Design review of a minibinder against a bacterial transketolase N-terminal domain-containing protein

The target was a bacterial transketolase N-terminal domain-containing protein.

Target sequence: MSVFMLAEIARLVRYYILTCTTKAGSGHPTSSLSATDLMVGLMFNQFRLGFDRLIFSKGHASPLFYSLYAAAGLLKPEELYTLRKFGSAIEGHPTPKFKLAEVASGSLGQGLSVGLGMALNAKYLDKTSYLTYVLLGDSELAEGSNWEAMSLAAHYKLNNLIAILDVNRLGQANPTMHGWDLAAYEAKAQAFGWATKIIDGHDFNQIAPALSLAGTTASKPLMIIAKTIKGKGVSFLEDKDGWHGKALNEADYHRAIKKLGKINLGKTWTIKSAN

Starting binder sequence: MKELKKFIKNSPSGLLAIGDEYDRNARRAIKLIKALGYKLSKKDEKFIDKFFKDYSKDAEKKLKDVDKMSDEEIDKIHKKIQKKWKKKIEKEIK

The two are predicted to dock like this:
Amino acid sequence: MSVFMLAEIARLVRYYILTCTTKAGSGHPTSSLSATDLMVGLMFNQFRLGFDRLIFSKGHASPLFYSLYAAAGLLKPEELYTLRKFGSAIEGHPTPKFKLAEVASGSLGQGLSVGLGMALNAKYLDKTSYLTYVLLGDSELAEGSNWEAMSLAAHYKLNNLIAILDVNRLGQANPTMHGWDLAAYEAKAQAFGWATKIIDGHDFNQIAPALSLAGTTASKPLMIIAKTIKGKGVSFLEDKDGWHGKALNEADYHRAIKKLGKINLGKTWTIKSAN
Amino acid sequence: MKELKKFIKNSPSGLLAIGDEYDRNARRAIKLIKALGYKLSKKDEKFIDKFFKDYSKDAEKKLKDVDKMSDEEIDKIHKKIQKKWKKKIEKEIK
Repeated sequence: MSVFMLAEIARLVRYYILTCTTKAGSGHPTSSLSATDLMVGLMFNQFRLGFDRLIFSKGHASPLFYSLYAAAGLLKPEELYTLRKFGSAIEGHPTPKFKLAEVASGSLGQGLSVGLGMALNAKYLDKTSYLTYVLLGDSELAEGSNWEAMSLAAHYKLNNLIAILDVNRLGQANPTMHGWDLAAYEAKAQAFGWATKIIDGHDFNQIAPALSLAGTTASKPLMIIAKTIKGKGVSFLEDKDGWHGKALNEADYHRAIKKLGKINLGKTWTIKSAN
Repeated sequence: MKELKKFIKNSPSGLLAIGDEYDRNARRAIKLIKALGYKLSKKDEKFIDKFFKDYSKDAEKKLKDVDKMSDEEIDKIHKKIQKKWKKKIEKEIK
């Protein structure tokens, strides 16, 4: 898929994120906006629907998850706009219309742990070749339990586990420990036995090649370390402290959607299938 | 006993990670640990079975009103549950 098509999908996905979170009055739009280009590049250019696994561990990324489905034609926009709450894995799987057992909606706060379990199961129990992708926020990776999961993944040589680290330097309330020092995250991951790739998380010419490494890193799990901008796509939201968890009011919403550029409402794109 | 403690000691989060993938299903977790090369005794299997039953009951109790909670509240409760049950695992392998 071309970079221009991916950029068009990303504009539509950002529109859906802003619209659904504004209508709901909640849903963490700026966190979803930062990871949009990464997930568009994954879902529409790499991911095998009905086969691969994707875990949204980045805090409260449900607006992004549902907006990707709307862009894929798997959820009608009017259904997206009726969602009132964007939750974690504990809320269970999506509605019956999202009967995709292969895409988990969140985790018990430790998405690498769930991804580890899936990757172990694929390689050692069920002997299947699906890949497990985990979207992580940088504040989440600062917690020690994630490094335990990383150590185990390297020990069991889980080259079928791919972590995508969204480094936007803005935690829930405050800047993160490492900020945009991607080399610091890379050094830690490499010390734990992971293959790494540093990218600009808003450049599809870097995203697509990085994602193509999935499943090719010999015996090592892969961490893609992506520099992103929280609130990307809307200048007055970009890299601003204090927007975490805030849905936009109507005035800010209308200003925001004007910043996105041309949006082809109702257009959908196909996520490829495998097997 | 010694084999299960060896698995847990190397990764206290490992048992929780396996359980979460299987919706806290002890049978599949036991099969996976065996597939990883650990020779679990019947005592180990009974411990895993009871652990996941208790873990699931605790999670259900603390999250029964999840529809009424904010995402931040859900995250805090998740972290408390994970911390509690990791500590319980660590005490069992001392």

All structures and outcomes here were computed rather than measured, and real binding may differ.

The binder mutant I18S/L32V/K68N seemed, by prediction, to bind far less strongly than the starting design, which remained the incumbent. Binder L32 had rested against target L120 and L125, whereas I18 had no stable partner and K68 only grazed target K85. The mutant could not be placed reliably. Shortening L32 may have cost hydrophobic packing, though serine at 18 could also have weakened the fold.

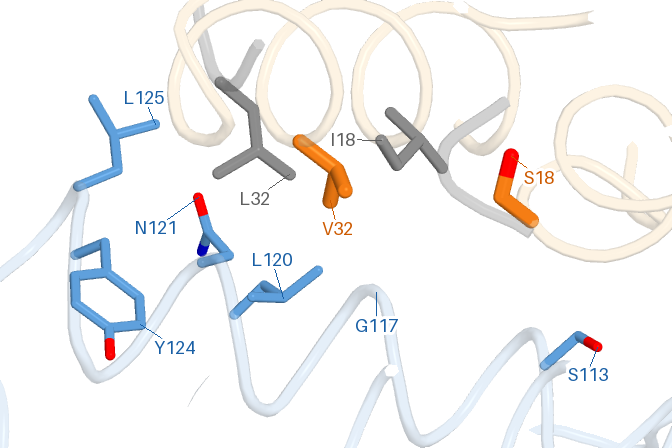
Binder L32V and I18S near target G117, L120 and L125, with old side chains gray, new ones orange and target residues blue. The close-ups each come from a single predicted structure, whose polar contacts are dashed; the text follows the consensus of the predictions, so the two can differ.

In the modelled complex, N10L/D71Y/Q82N bound more favorably and became the incumbent. Binder position 10, previously unengaged, now lay against target L152, H155 and Y156. Y71 traded the aspartate's hydrogen bond to target H28 for broader packing across G59, H60 and L108, while binder N82 hydrogen-bonded to target Q110. Burying more nonpolar surface plausibly helped, but no replacement was tested alone.

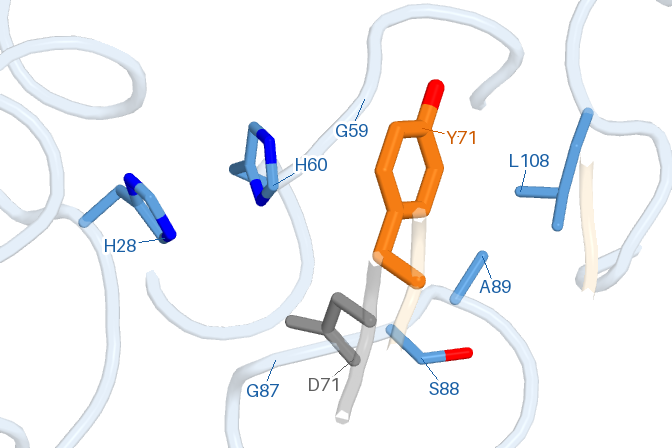
Binder D71Y near target H28, G59, H60 and L108.

A35I/Y38R/D75E appeared to compromise predicted binding severely and was dropped. Binder I35 added contact with target Y124, E75 hydrogen-bonded to target H60, and R38 gave up a faint contact with target Y156. The binder shifted, separating its L10 from target H155 and Y156, which may have outweighed the local gains.

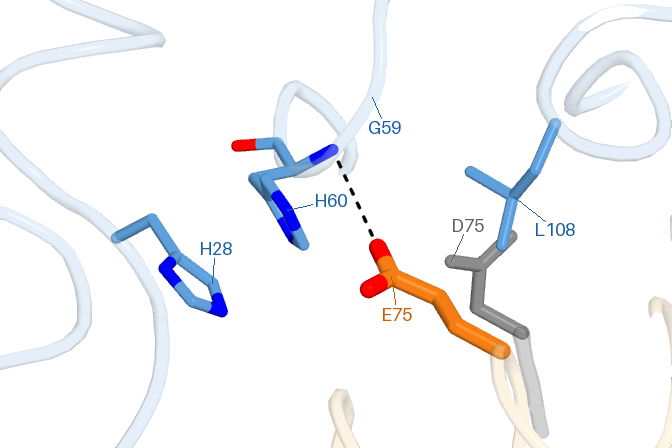
Binder D75E near target H60 and L108, with the old binder superimposed on the new pose.

The call for Y22F/V66P was that predicted binding went up, and both replacements were kept. Binder F22 settled against target N121 and L125, where tyrosine had made no lasting contact, while P66 lost the valine's packing against target I90. The pose moved, and binder E21 gained a hydrogen bond to target N121. A ring without a hydroxyl may have suited the surface around target L125, although the proline could also have contributed.

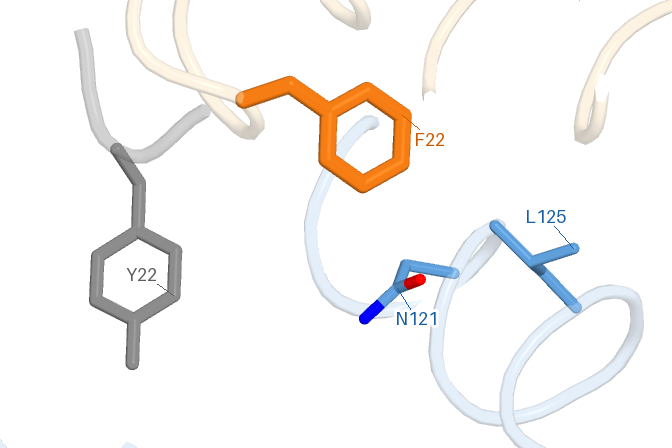
Binder Y22F near target N121 and L125, with the old binder superimposed on the new pose.

For D75E/H78N/I93F, binding was expected to be stronger, making this the incumbent. The longer binder E75 lay along target L108 and G109. N78 surrendered the histidine's hydrogen bonds to the target backbone at S107 and L108, and F93 stayed off the interface, so the contacts did not readily explain the gain. D75E had now appeared in both a losing and a winning mutant, suggesting that context mattered.

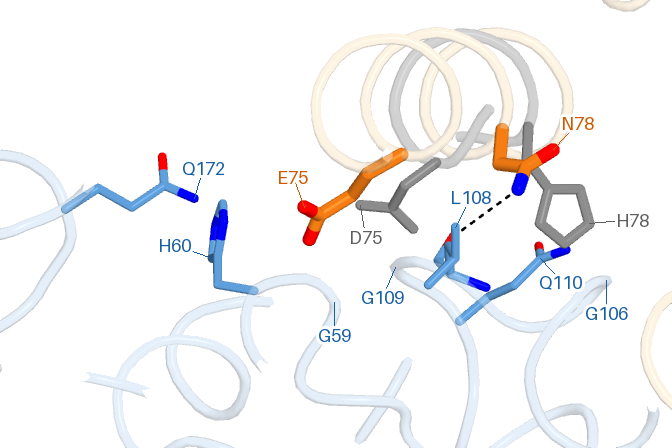
Binder H78N and D75E near target G106, L108, G109 and Q110.

K68N/Y71F/N82F seemed, as modelled, to bind about as strongly as the incumbent and was not adopted. Binder F71 retained the tyrosine's partners, including target F86, I90 and L108, so the hydroxyl looked dispensable here. Binder F82 exchanged a hydrogen bond for packing against target Q110 and S145, and binder N68 merely brushed target K85.

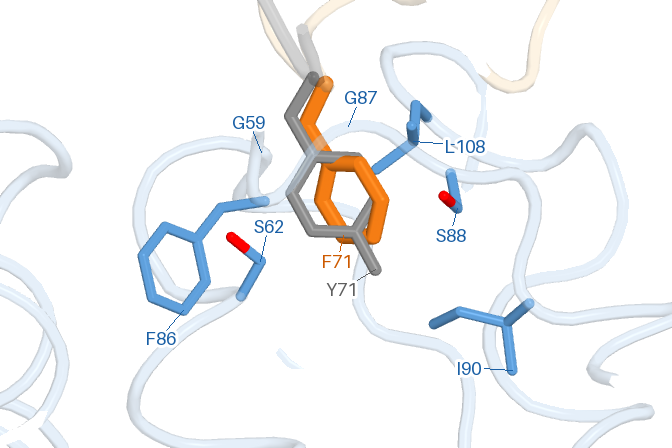
Binder Y71F among target S62, F86, I90 and L108.

In the computed complex, S13A/L32V/E72R bound far less favorably and had no dependable pose. Alanine removed the hydroxyl that bonded to target E148, valine shortened a side chain seated among target L120, N121, Y124 and L125, and arginine reversed the charge beside target H60. L32V was again suspect, though not isolated.

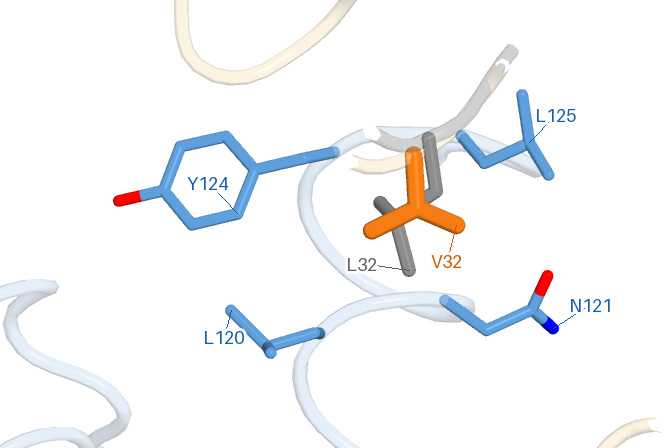
Binder L32V near target L120, N121, Y124 and L125.

F22I/E72D/I74E appeared to weaken predicted binding. Binder I22 lost the ring's contact with target L125, and the shorter D72 scarcely reached target H60. Binder E74 gained a hydrogen bond to target H93 in place of packing against L108, while binder E21 lost its bond to target N121. The new polar contact apparently did not repay these losses.

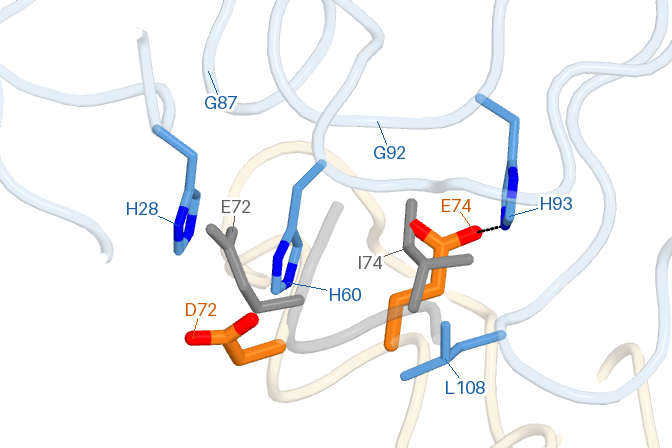
Binder E72D and I74E near target H28, H60, H93 and L108.

The call for L36P/Y71F/K79G was that predicted binding fell sharply, with no trustworthy placement. Binder L36 had nestled against target L120, Y124 and Y156, and binder K79 had formed a salt bridge with target E143. Both sat in helices, which proline and glycine tend to destabilize, making these likelier causes than the previously tolerated Y71F.

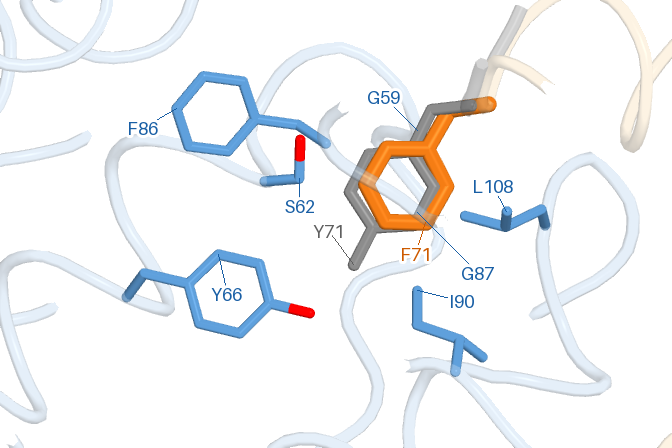
Binder Y71F near target F86, I90 and L108, with the mutant superimposed on the earlier pose.

For S11K/L36E, binding was expected to be far weaker than the incumbent's, and the pose was uncertain. Binder S11 had lain against target L152, and binder L36 against target L120, Y124 and Y156. Both replacements brought charge to largely nonpolar surfaces, where shedding water would probably have been costly.

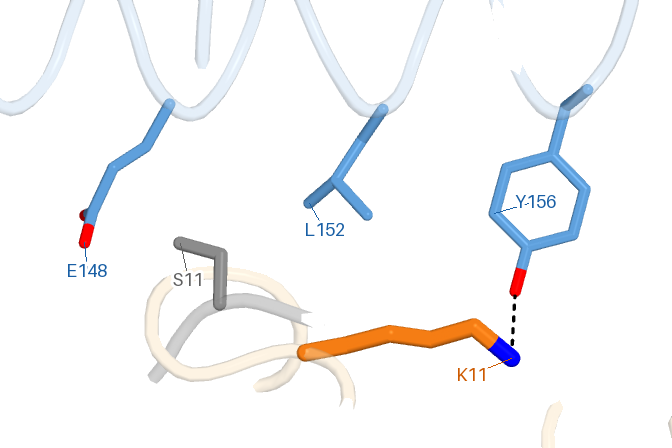
Binder S11K near target E148, L152 and Y156.

L32E/M69T seemed, by prediction, to bind far less strongly, and no convincing complex emerged. Binder M69 had only skimmed target S88, so the likelier cause was a carboxylate replacing the leucine beside target L120 and L125. This fitted the earlier losses involving valine at binder position 32.

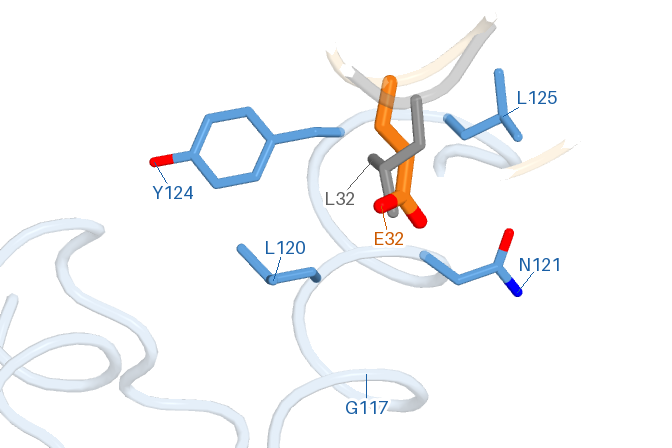
Binder L32E near target L120, Y124 and L125, with the mutant superimposed on the earlier pose.

In the modelled complex, G14Y/E21F/N82H bound far less favorably. Binder Y14 gained packing against target L116, L120, L152 and Y156, but binder F21 and H82 lost the hydrogen bonds to target N121 and Q110, respectively. Binder A17 also left target L116, and binder Y38 lost its bond to target Y156. The added bulk may have disturbed an already close fit.

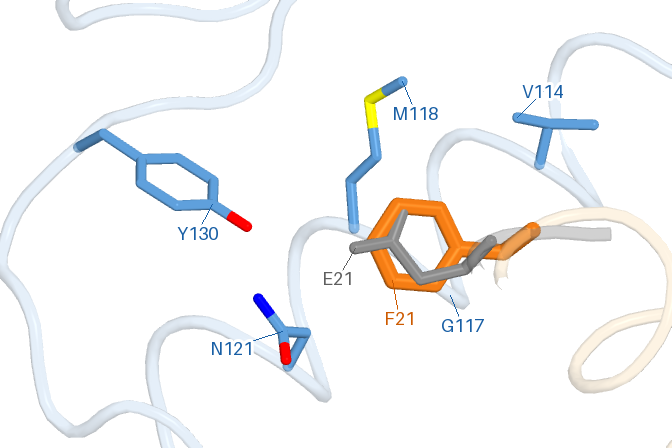
Binder E21F near target G117, M118 and N121.

R28H/E75D appeared to compromise computed binding. Binder R28 had hydrogen-bonded to target N121 and formed a salt bridge with target D126; the shorter, mostly neutral histidine did neither. Binder D75 only grazed target L108 and G109, and binder E21 lost its hold on target N121. Lost reach at either replaced position could have been responsible.

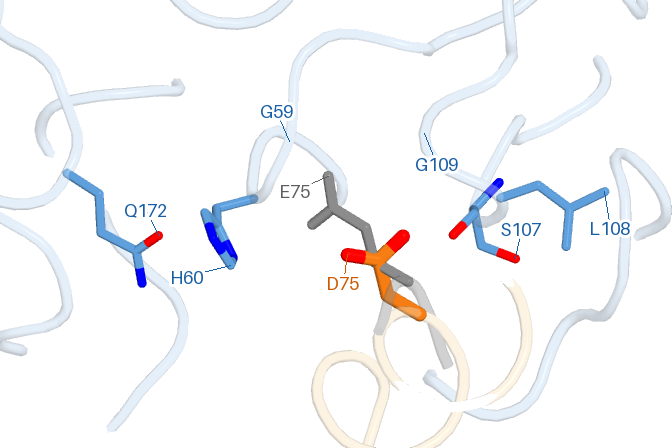
Binder E75D near target S107, L108 and G109.

The call for F7L/S13K was a steep drop in predicted binding. Binder position 7 made only marginal contact before and after. Binder K13 hydrogen-bonded to target Q110 instead of the serine's partner, E148, and the pose shifted. Despite its complementary charge, lysine may have been too long for the space beside target E148.

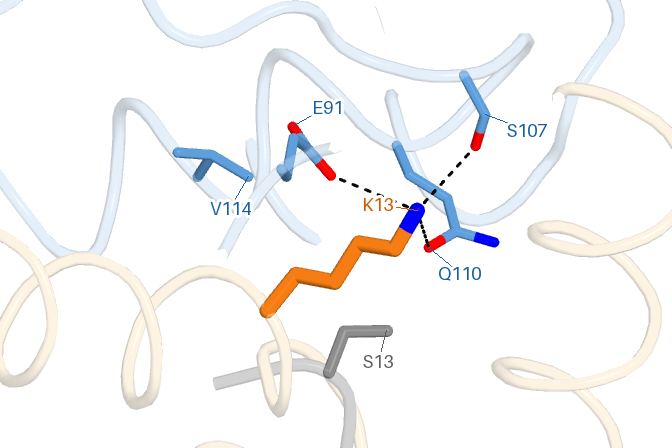
Binder S13K near target Q110 and V114, with the old binder superimposed on the new pose.

For Y71F/E75I, binding was expected to be weaker than the incumbent's. Binder I75 kept target L108 but lost G109. Binder F71 now met target H60 and L108, having left S62, F86, G87 and I90. Since phenylalanine had held those contacts in an earlier mutant, E75I or the combination was the more plausible cause.

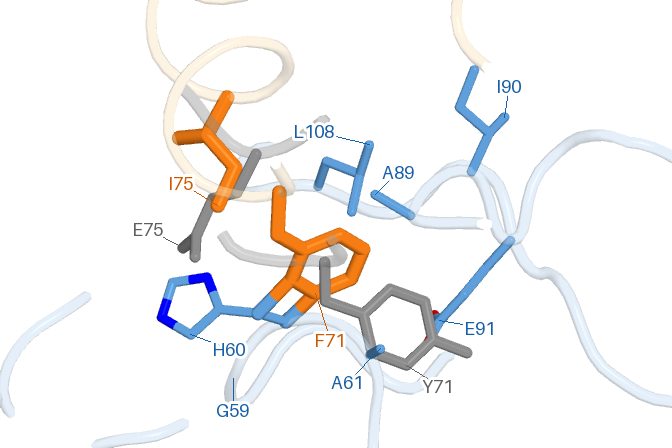
Binder Y71F and E75I near target H60, I90 and L108.

F22T/R28I/N78I seemed, as computed, to bind far less strongly. Binder I78 fitted more closely against target L108 and Q110, but binder T22 lost the ring's packing and I28 could not bond to target N121 or D126. Stripping both side chains from the same stretch of target helix probably outweighed the gain.

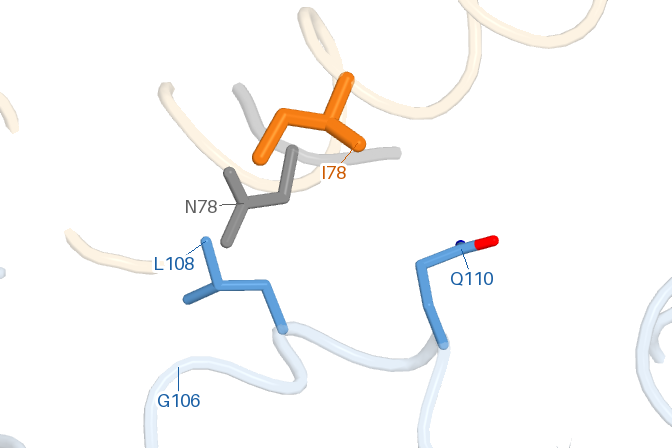
Binder N78I near target G106, L108 and Q110.

The best design overall was the incumbent carrying N10L/Y22F/V66P/D71Y/D75E/H78N/Q82N/I93F. It was predicted to bind far better than the starting design, with a confidently modelled interface.

Final binder sequence: MKELKKFIKLSPSGLLAIGDEFDRNARRAIKLIKALGYKLSKKDEKFIDKFFKDYSKDAEKKLKDPDKMSYEEIEKINKKINKKWKKKIEKEFK

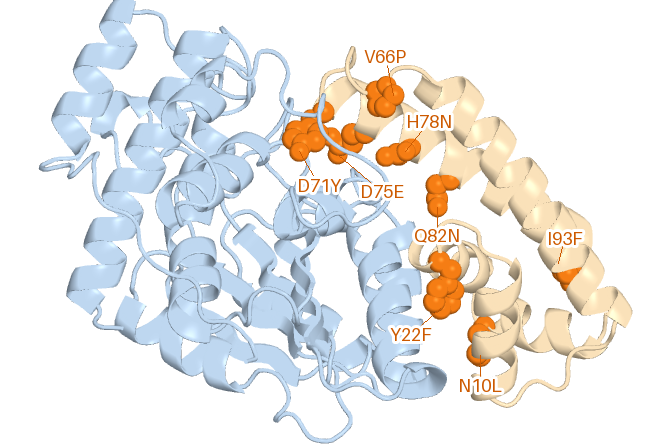
The whole final complex, with the target pale blue, the binder pale orange and side chains that differ from the start as orange spheres.

The predictions favored hydrophobic cover for the target's helical surface at L120, Y124, L125, L152 and Y156, supplied by binder L10, I18, F22, L32 and L36. At the target's loops, they favored an aromatic ring at binder 71 against target F86, I90 and L108, with binder E75 reaching target L108 and G109. Polar pairs completed the interface: binder S13 and K86 with target E148, binder E21 and R28 with target N121, R28 also with target D126, and K79 with target E143. Binder N82 bonded to target Q110 but looked more replaceable.

The predictions disfavored mutants that shortened or charged binder L32, put proline or glutamate at 36, or removed the ring at 22 or the arginine at 28. Mutants that replaced S13 or added rings at 14 and 21 also fared poorly. Every mutant combined replacements, so these preferences for individual positions remained inferences.